User: How does an antibody grip a surface where hydrophobic strand residues lie among many carboxylates and a few lysines? That is the problem at this site on elongation factor 1-beta from Methanomicrobiaceae.

Target: MGDVAVIIKIMPTSPEVDLDALQALIKEKLPGTQDLVVEPIGFGLSSLKAAIVVPDAEGSTEEAEATLRGLEGVESAEIVSVTLT

Starting Fv: VH: QVQLQQSGPRLVRPSQTLSLTCAISGDSITTRYHIWSWIRQSPSRGLEWLGRTLYYRRWYNDYAVSVKSRITVNPDTSRNQFTLQLNSVTPEDTALYYCAREQETPSALFAYYIDYWGQGTLVTVSS VL: QSALTQPASVSGSPGQSITISCTGTSSDVRRLDDVNWYQQHPDKAPKVLLYEVSKRPSGVSSRFSGSKSGNTASLTISGLQAEDQADYHCSSDGSNEGLVFGGGTKLTVL

A model of the two together, with the target as the first chain:
């Protein structure tokens, strides 16, 4: 009840983005990151799916999403689910 | 007790938009942690998840990569229903379409199951 | 891409026990902790039998049980009955998709 897990789908800007470095940066900027999954989508591109624990409060999920959108190498970040922790 | 009732046309011409509606009874479309999705079934691809919508302080959507450029799932809180729109259909979109409620599992992140299915609507895409 | 593999068909006689497998890649081992099973009779919508590998929703017979070992989840049906003749689908959460389904298994009761 105090926290939720926000699930965010992240698209890198290009196939040249260093995904290991991007994952490390995500964990650094969002310490609540509980899991990160990389899935190839073709043409050398991969997407990332992150589960990030945030407070169950107005604005918390949006703040996580905005943080991800501001990172170097991120083309888009979209919340796709909010779930129990 | 929860029931999902589907409606919509069963024949759609290529290049047109497939549109289906799922009416919910015994639950609210805005119930926290209940997720509303569309799945289709064809002999060649089996069961295929298409997308979902859910409400947490605002509406969120998630769509399968294979259809993301063509799909929209729209909630309608006033009618307690949600719709599937799939644009620019081809015969490969011929399938039995289901709406569903996804439920989160208590012990794992990224984990959902479907606890209620609509009755199914066979949509044929042909000239 | 990760996939869930099921046998195309299995068969058994009334009263027997049968097992249907659902195998993921080694990268999907965590996903198999959350395998779900659906029963689908001809011309009917699927119905959940099990979630989280082995949990049964209310109203599902205890003849249906689930387990996993390594990269393989299993649905076991004991005391096979004629009405168990159906298609059975496993599913799990996808890395970059909402839900991923196995190809389905047709159970024939002889």
């Amino acid at each position: 009840m105090g926290d939720v897990a926000v699930i965010i789908k992240i698209m890198p800007t290009s196939p040249e983005v260093d995904l290991d470095a991007l994952q490390a940066l995500i964990k650094e900027k969002l310490p609540g990151t509980q899991d990160l999954v990389v899935e190839p989508i073709g043409f050398g591109l991969s997407s990332l799916k992150a589960a990030i624990v945030v407070p169950d409060a107005e604005g918390s999920t949006e703040e996580a999403e905005a943080t991800l959108r501001g990172l170097e190498g991120v083309e888009s970040a979209e919340i796709v689910s909010v779930t129990l922790t | 007790q929860v029931q999902l009732q589907q409606s919509g046309p069963r024949l759609v011409r290529p290049s047109q938009t497939l549109s289906l509606t799922c009416a919910i009874s015994g639950d609210s479309i805005t119930t926290r942690y209940h997720i509303w999705s569309w799945i289709r079934q064809s002999p060649s691809r089996g069961l295929e998840w298409l997308g979902r919508t859910l409400y947490y302080r605002r509406w969120y959507n998630d769509y399968a990569v294979s259809v993301k450029s063509r799909i929209t799932v729209n909630p309608d809180t006033s009618r307690n229903q949600f719709t599937l729109q799939l644009n620019s259909v081809t015969p490969e979109d011929t399938a039995l379409y289901y709406c569903a409620r996804e439920q989160e599992t208590p012990s794992a992140l990224f984990a959902y199951y479907i606890d209620y299915w609509g009755q199914g609507t066979l949509v044929t895409v042909s000239s | 891409q990760s996939a869930l593999t099921q046998p195309a068909s299995v068969s058994g006689s009334p009263g027997q026990s049968i097992t249907i497998s659902c195998t993921g890649t080694s990268s999907d081992v965590r996903r198999l902790d959350d395998v779900n099973w659906y029963q689908q009779h001809p011309d009917k919508a699927p119905k959940v039998l099990l979630y989280e590998v082995s949990k049964r929703p209310s109203g599902v017979s205890s003849r249906f049980s689930g387990s996993k070992s390594g990269n393989t989840a299993s649905l076991t049906i004991s005391g096979l009955q004629a009405e168990d003749q159906a298609d059975y689908h496993c599913s799990s959460d996808g890395s970059n998709e909402g839900l991923v389904f196995g190809g389905g298994t047709k159970l024939t009761v002889l």

Model: It has to cover the nonpolar patches while giving nearby charges suitable partners. All structures and outcomes here are computed predictions, with no measurement behind them. Binder residues carry VH or VL, and numbering is sequential along each chain. Each variant is compared with the template, the best design so far.

User: What does VH N61R do in CDR-H2?

Model: The modelled interaction gets weaker. VH Asn61 only grazes target Ile79 and Val80, and the variant cannot be placed reliably, so the contacts leave the loss unexplained.

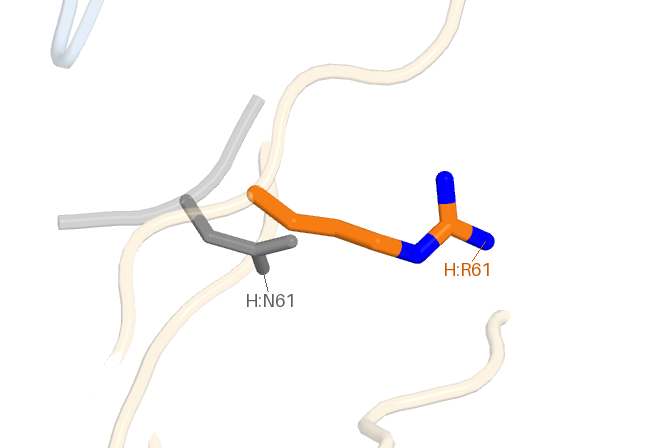
VH N61R, with no target residue near enough to draw; close-ups show old side chains in gray, new ones in orange and target residues in blue. Only one of the repeated predictions is pictured each time, with dashes for its possible hydrogen bonds; some don't hold up in repeat predictions, and the text doesn't count them.

User: And VH Y56T, in the same loop?

Model: The predicted interaction is far weaker. VH Tyr56 lies against target Val4, Thr61 and Val82 and hydrogen-bonds to Asp56. No dependable arrangement emerges with threonine, which is probably too short to do both jobs.

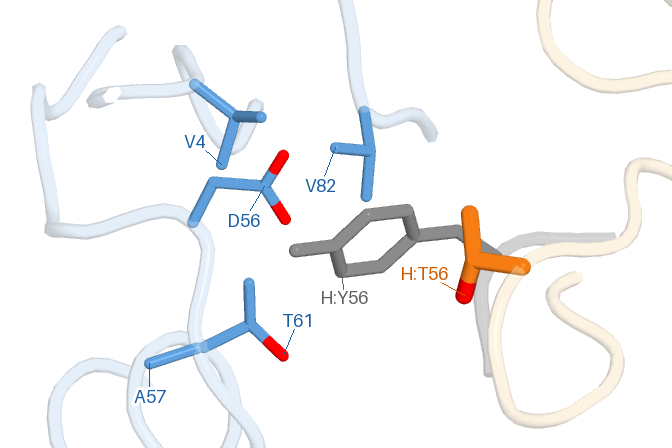
VH Y56T, overlaid on the template's pose, with target Val4, Asp56, Thr61 and Val82.

User: What about VH R58T and Y60V in CDR-H2, with VL N96K in CDR-L3?

Model: Together they weaken the modelled interaction greatly. In the template, VH Arg58 forms salt bridges with Glu62 and Glu65 on the target's helix, while VH Tyr60 hydrogen-bonds to target Thr61 and Glu62 and rests on Ile79. VL Asn96 only skims the surface. Losing the helix contacts is a plausible cause, but the new geometry is uncertain and no change is isolated.

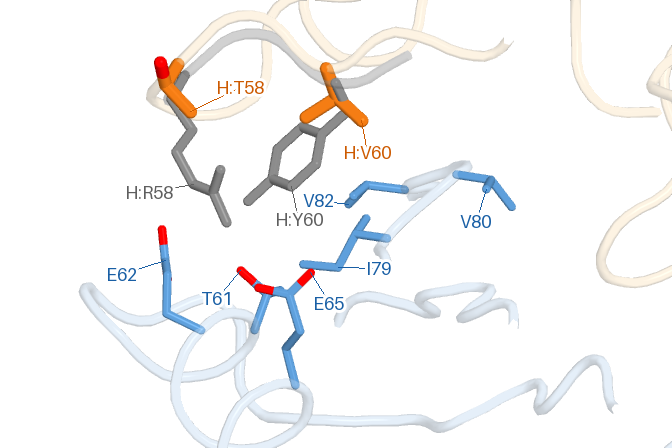
VH Y60V and R58T with target Thr61, Glu62, Glu65 and Ile79.

User: Suppose VH R32K in CDR-H1 comes with VH R57Y and R58M.

Model: Predicted binding falls sharply, and the complex has no trustworthy pose. VH Arg32 and Arg57 both pair with target Asp56 in the template, and VH Arg58 with the helix glutamates. Only the lysine keeps a positive charge, so this acidic patch probably loses partners it needs.

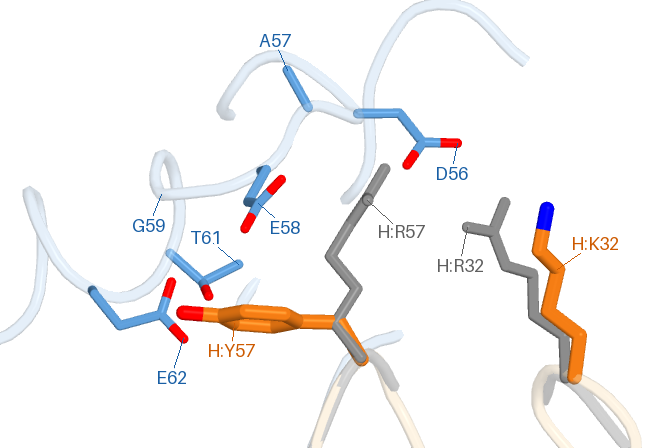
VH R57Y and R32K, overlaid on the template's pose, with target Asp56, Ala57 and Glu58.

User: How does VH Y56S fare alongside VH E104Q and L109M in CDR-H3?

Model: The computed interaction is much weaker. Serine removes the ring of VH Tyr56. The other changes alter VH Glu104, which hydrogen-bonds to target Thr83 and the Leu84 backbone, and VH Leu109, which touches target Gln34 and Ala51. The new contacts are unresolved, though VH Y56T suggests that losing the ring could be enough.

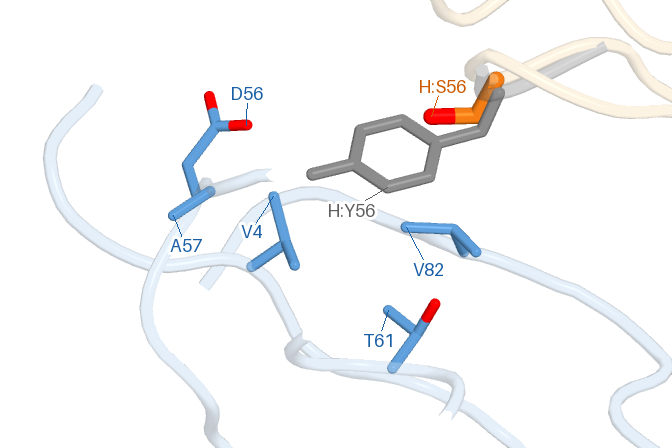
VH Y56S, overlaid on the template's pose, with target Val4, Asp56, Thr61 and Val82.

User: What happens with VH L54Y in CDR-H2?

Model: It brings a large drop in predicted binding. VH Leu54 sits against target Ser81, on a strand. Tyrosine may be too bulky there, but the variant gives no reliable structure to confirm it.

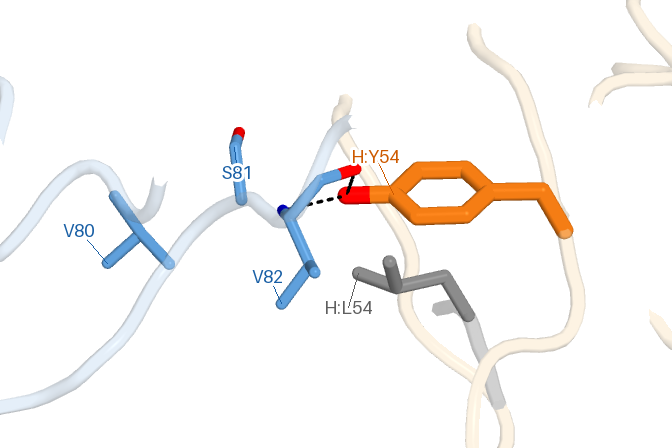
VH L54Y with target Val80, Ser81 and Val82.

User: And VH Q103L in CDR-H3?

Model: The modelled interaction gets stronger, and this variant becomes the template. Neither glutamine nor leucine touches the target consistently, so direct contacts do not explain the gain. An effect on the loop's shape is one possibility.

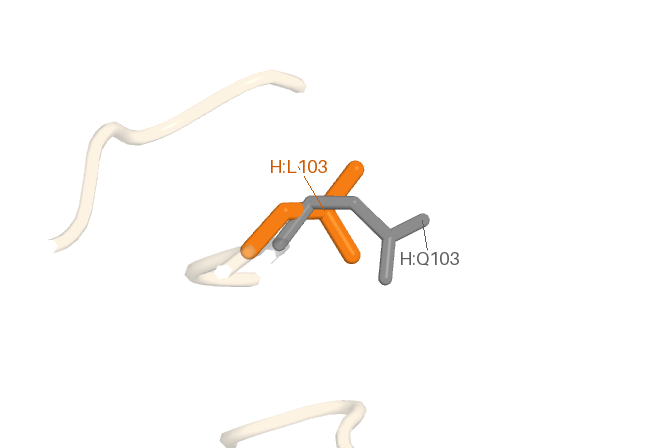
VH Q103L, with no target residue near enough to draw.

User: What does VH R57H do?

Model: It leaves the predicted interaction far weaker. VH Arg57 forms a salt bridge with target Asp56 and hydrogen-bonds to its backbone. Histidine keeps the packing against target Ala57 and Glu58 but loses those polar links, and VH Tyr56 stops leaning on target Asp56. Arginine's charge and reach appear to be what matter.

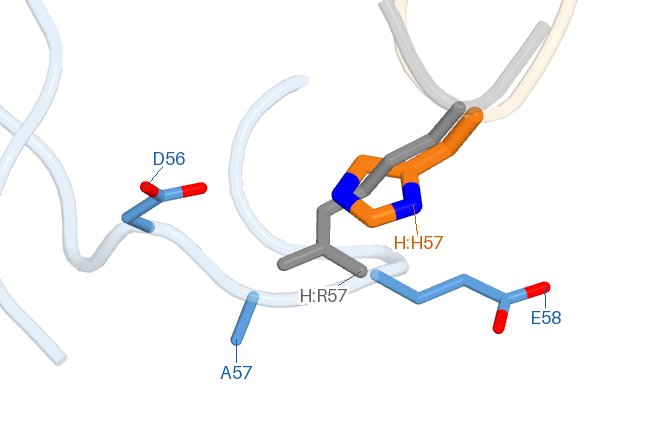
VH R57H with target Asp56, Ala57 and Glu58.

User: How about VH L54I?

Model: Modelled binding is essentially unchanged, so the template keeps leucine. Where leucine rests on target Ser81, isoleucine only brushes Val80, Ser81 and Val82, and the salt bridge from VL Asp93 to target Lys49 disappears. The position seems to tolerate a similar-sized aliphatic group better than tyrosine.

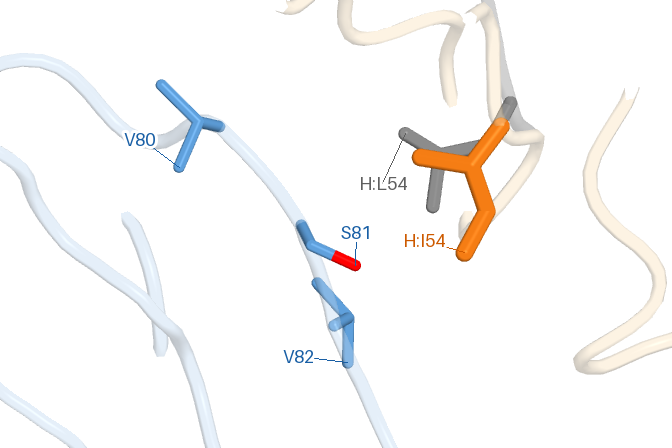
VH L54I with target Val80, Ser81 and Val82.

User: And VH R57I?

Model: A much weaker interaction is predicted, with no credible placement of the binder. Isoleucine's side chain can supply neither the salt bridge nor the hydrogen bond to target Asp56. As with histidine, packing alone seems insufficient.

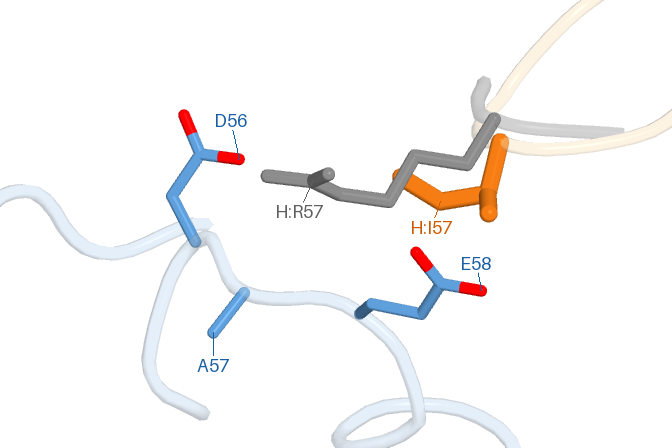
VH R57I, overlaid on the template's pose, with target Asp56, Ala57 and Glu58.

User: What comes of VL D93K in CDR-L3?

Model: The modelled interaction weakens. VL Asp93 pairs with target Lys49, although it also sits near the like-charged Glu39. Lysine finds no lasting partner, and VH Phe110 loses touch with target Val37. A positive charge may be unwelcome so near target Lys49.

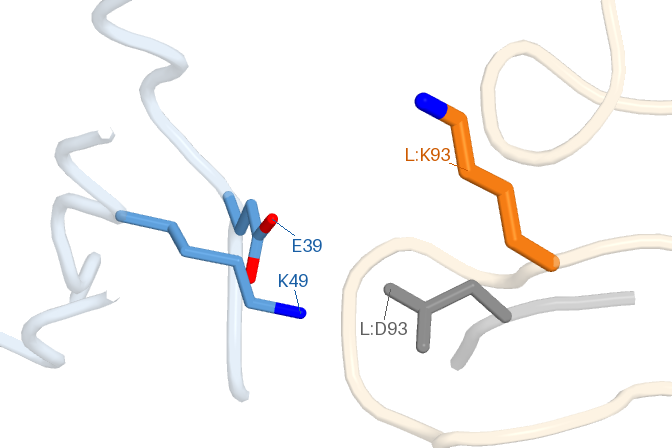
VL D93K with target Glu39 and Lys49.

User: What about VH L109R in CDR-H3?

Model: Predicted binding strengthens, and the change joins the template. Leucine there touches only target Ala51. Arginine keeps that contact, forms a salt bridge with target Asp35 and hydrogen-bonds to Gln34. Its long stem and charged tip seem to suit this mixed patch, outweighing a lost hydrogen bond from VH Glu104 to the target's Leu84 backbone.

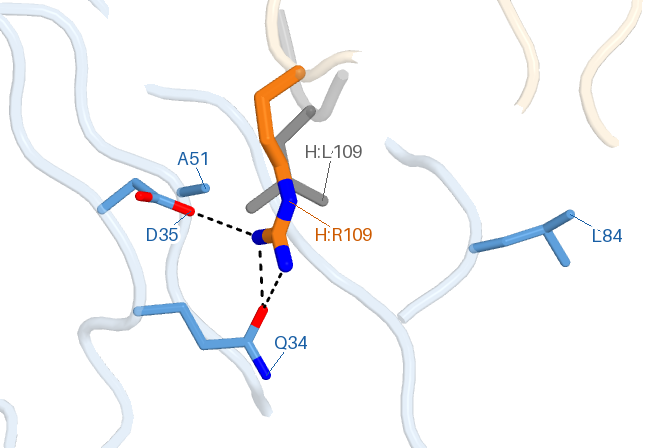
VH L109R with target Gln34, Asp35, Ala51 and Leu84.

User: Suppose VH E104D is combined with VL S95D and N96S.

Model: The computed interaction comes out weaker. VH Asp104 trades glutamate's hydrogen bond to target Thr83 for one to the Leu84 backbone. VL Asp95 gains a backbone hydrogen bond to target Lys49 but puts a negative charge against Glu39, where serine is neutral. VL Ser96 swaps packing on target Ile41 for a backbone hydrogen bond to Lys9, and VH Arg109 loses its bond to target Gln34. The blame cannot be assigned to one change.

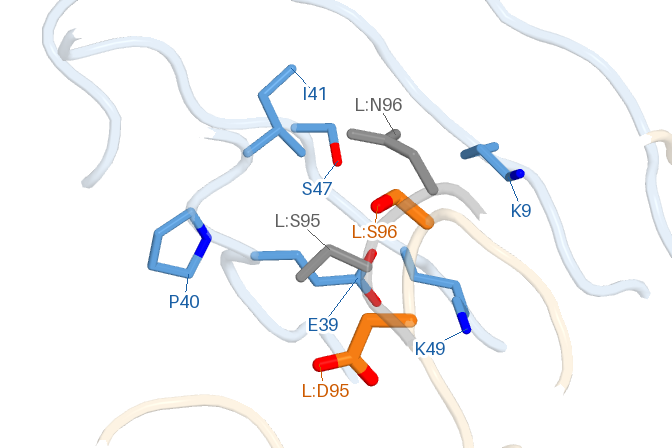
VL S95D and N96S with target Lys9, Glu39, Ile41 and Lys49.

User: And VL D93Y, S95D and E97D, all in CDR-L3?

Model: This set strengthens the modelled interaction and is carried forward. VL Tyr93 gives up the salt bridge to target Lys49, barely reaching it and Val37. VL Asp95 rests on target Pro40, whereas serine rests on Glu39, whose like charge stays close. VL Asp97 just reaches target Lys49, where glutamate has no stable contact.

The gain may be indirect. VL Arg30 picks up a salt bridge to target Asp35, VL Asn96 a backbone hydrogen bond to target Lys9, and VH Glu104 packing on target Leu84. Against that, VH Tyr33 leaves target Val82 and VH Arg109 loses its bond to target Gln34. No single change can take the credit.

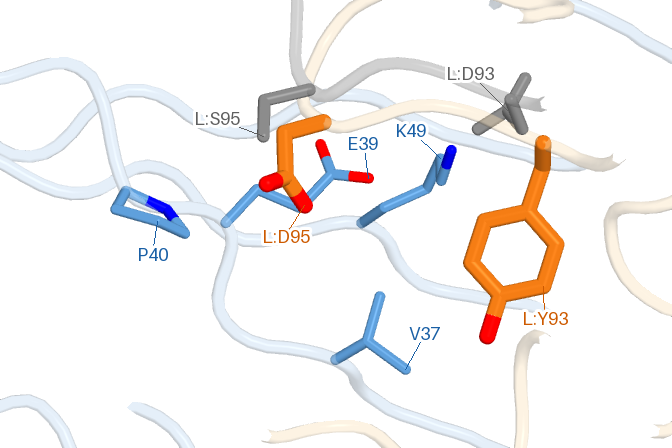
VL S95D and D93Y with target Val37, Glu39, Pro40 and Lys49.

User: What does VL N96E do?

Model: It weakens the predicted interaction. In the template, VL Asn96 makes backbone hydrogen bonds to target Lys9 and Glu39 and also bonds to Ser47 and the Pro40 backbone. Glutamate keeps only the Lys9 bond and settles against target Ile41, while VL Asp95 slips off target Pro40. A likely reason is that a carboxylate cannot donate hydrogen bonds as the amide does.

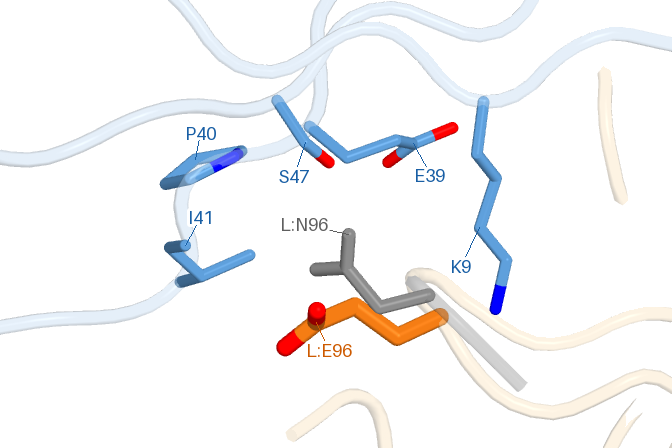
VL N96E with target Lys9, Glu39, Pro40, Ile41 and Ser47.

User: Which design is best overall?

Model: The one carrying VH Q103L and L109R with VL D93Y, S95D and E97D. Its modelled interaction is far stronger than the starting design's, and its interface is predicted with confidence.

Final Fv: VH: QVQLQQSGPRLVRPSQTLSLTCAISGDSITTRYHIWSWIRQSPSRGLEWLGRTLYYRRWYNDYAVSVKSRITVNPDTSRNQFTLQLNSVTPEDTALYYCARELETPSARFAYYIDYWGQGTLVTVSS VL: QSALTQPASVSGSPGQSITISCTGTSSDVRRLDDVNWYQQHPDKAPKVLLYEVSKRPSGVSSRFSGSKSGNTASLTISGLQAEDQADYHCSSYGDNDGLVFGGGTKLTVL

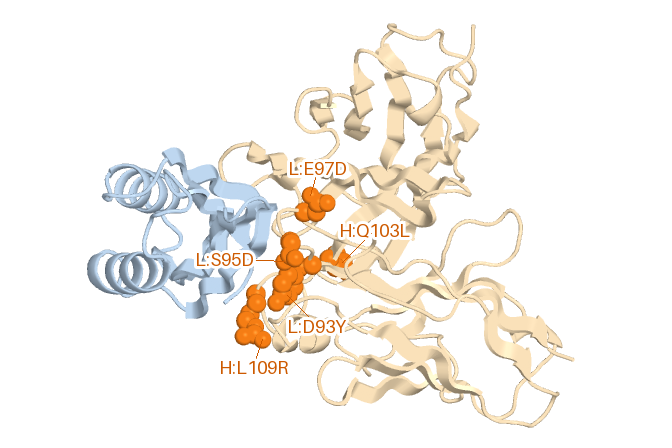
The whole final complex, with the target pale blue, the binder pale orange and side chains that differ from the start as orange spheres.

User: So what does this target want from a binder?

Model: The predictions favor arginines facing its carboxylates, most clearly VH Arg57 at target Asp56 and VH Arg109 at target Asp35. They also favor a ring that both packs and hydrogen-bonds at VH Tyr56, a medium aliphatic side chain at VH position 54, a neutral amide at VL Asn96, and leucine at VH position 103, away from direct contact.

VH Arg32, Arg58 and Tyr60 engage the acidic loop and helix, and VH Glu104 holds target Thr83, though these are only varied in groups. VH Phe110 covers the patch around target Ile7 and Val37, while VH Asp62 and Lys68 pair with target Lys9 and Glu78; their importance is inferred from contacts alone.

The predictions argue against shrinking VH Tyr56, replacing VH Arg57, or introducing tyrosine at VH position 54, arginine at VH position 61, lysine at VL position 93 or glutamate at VL position 96.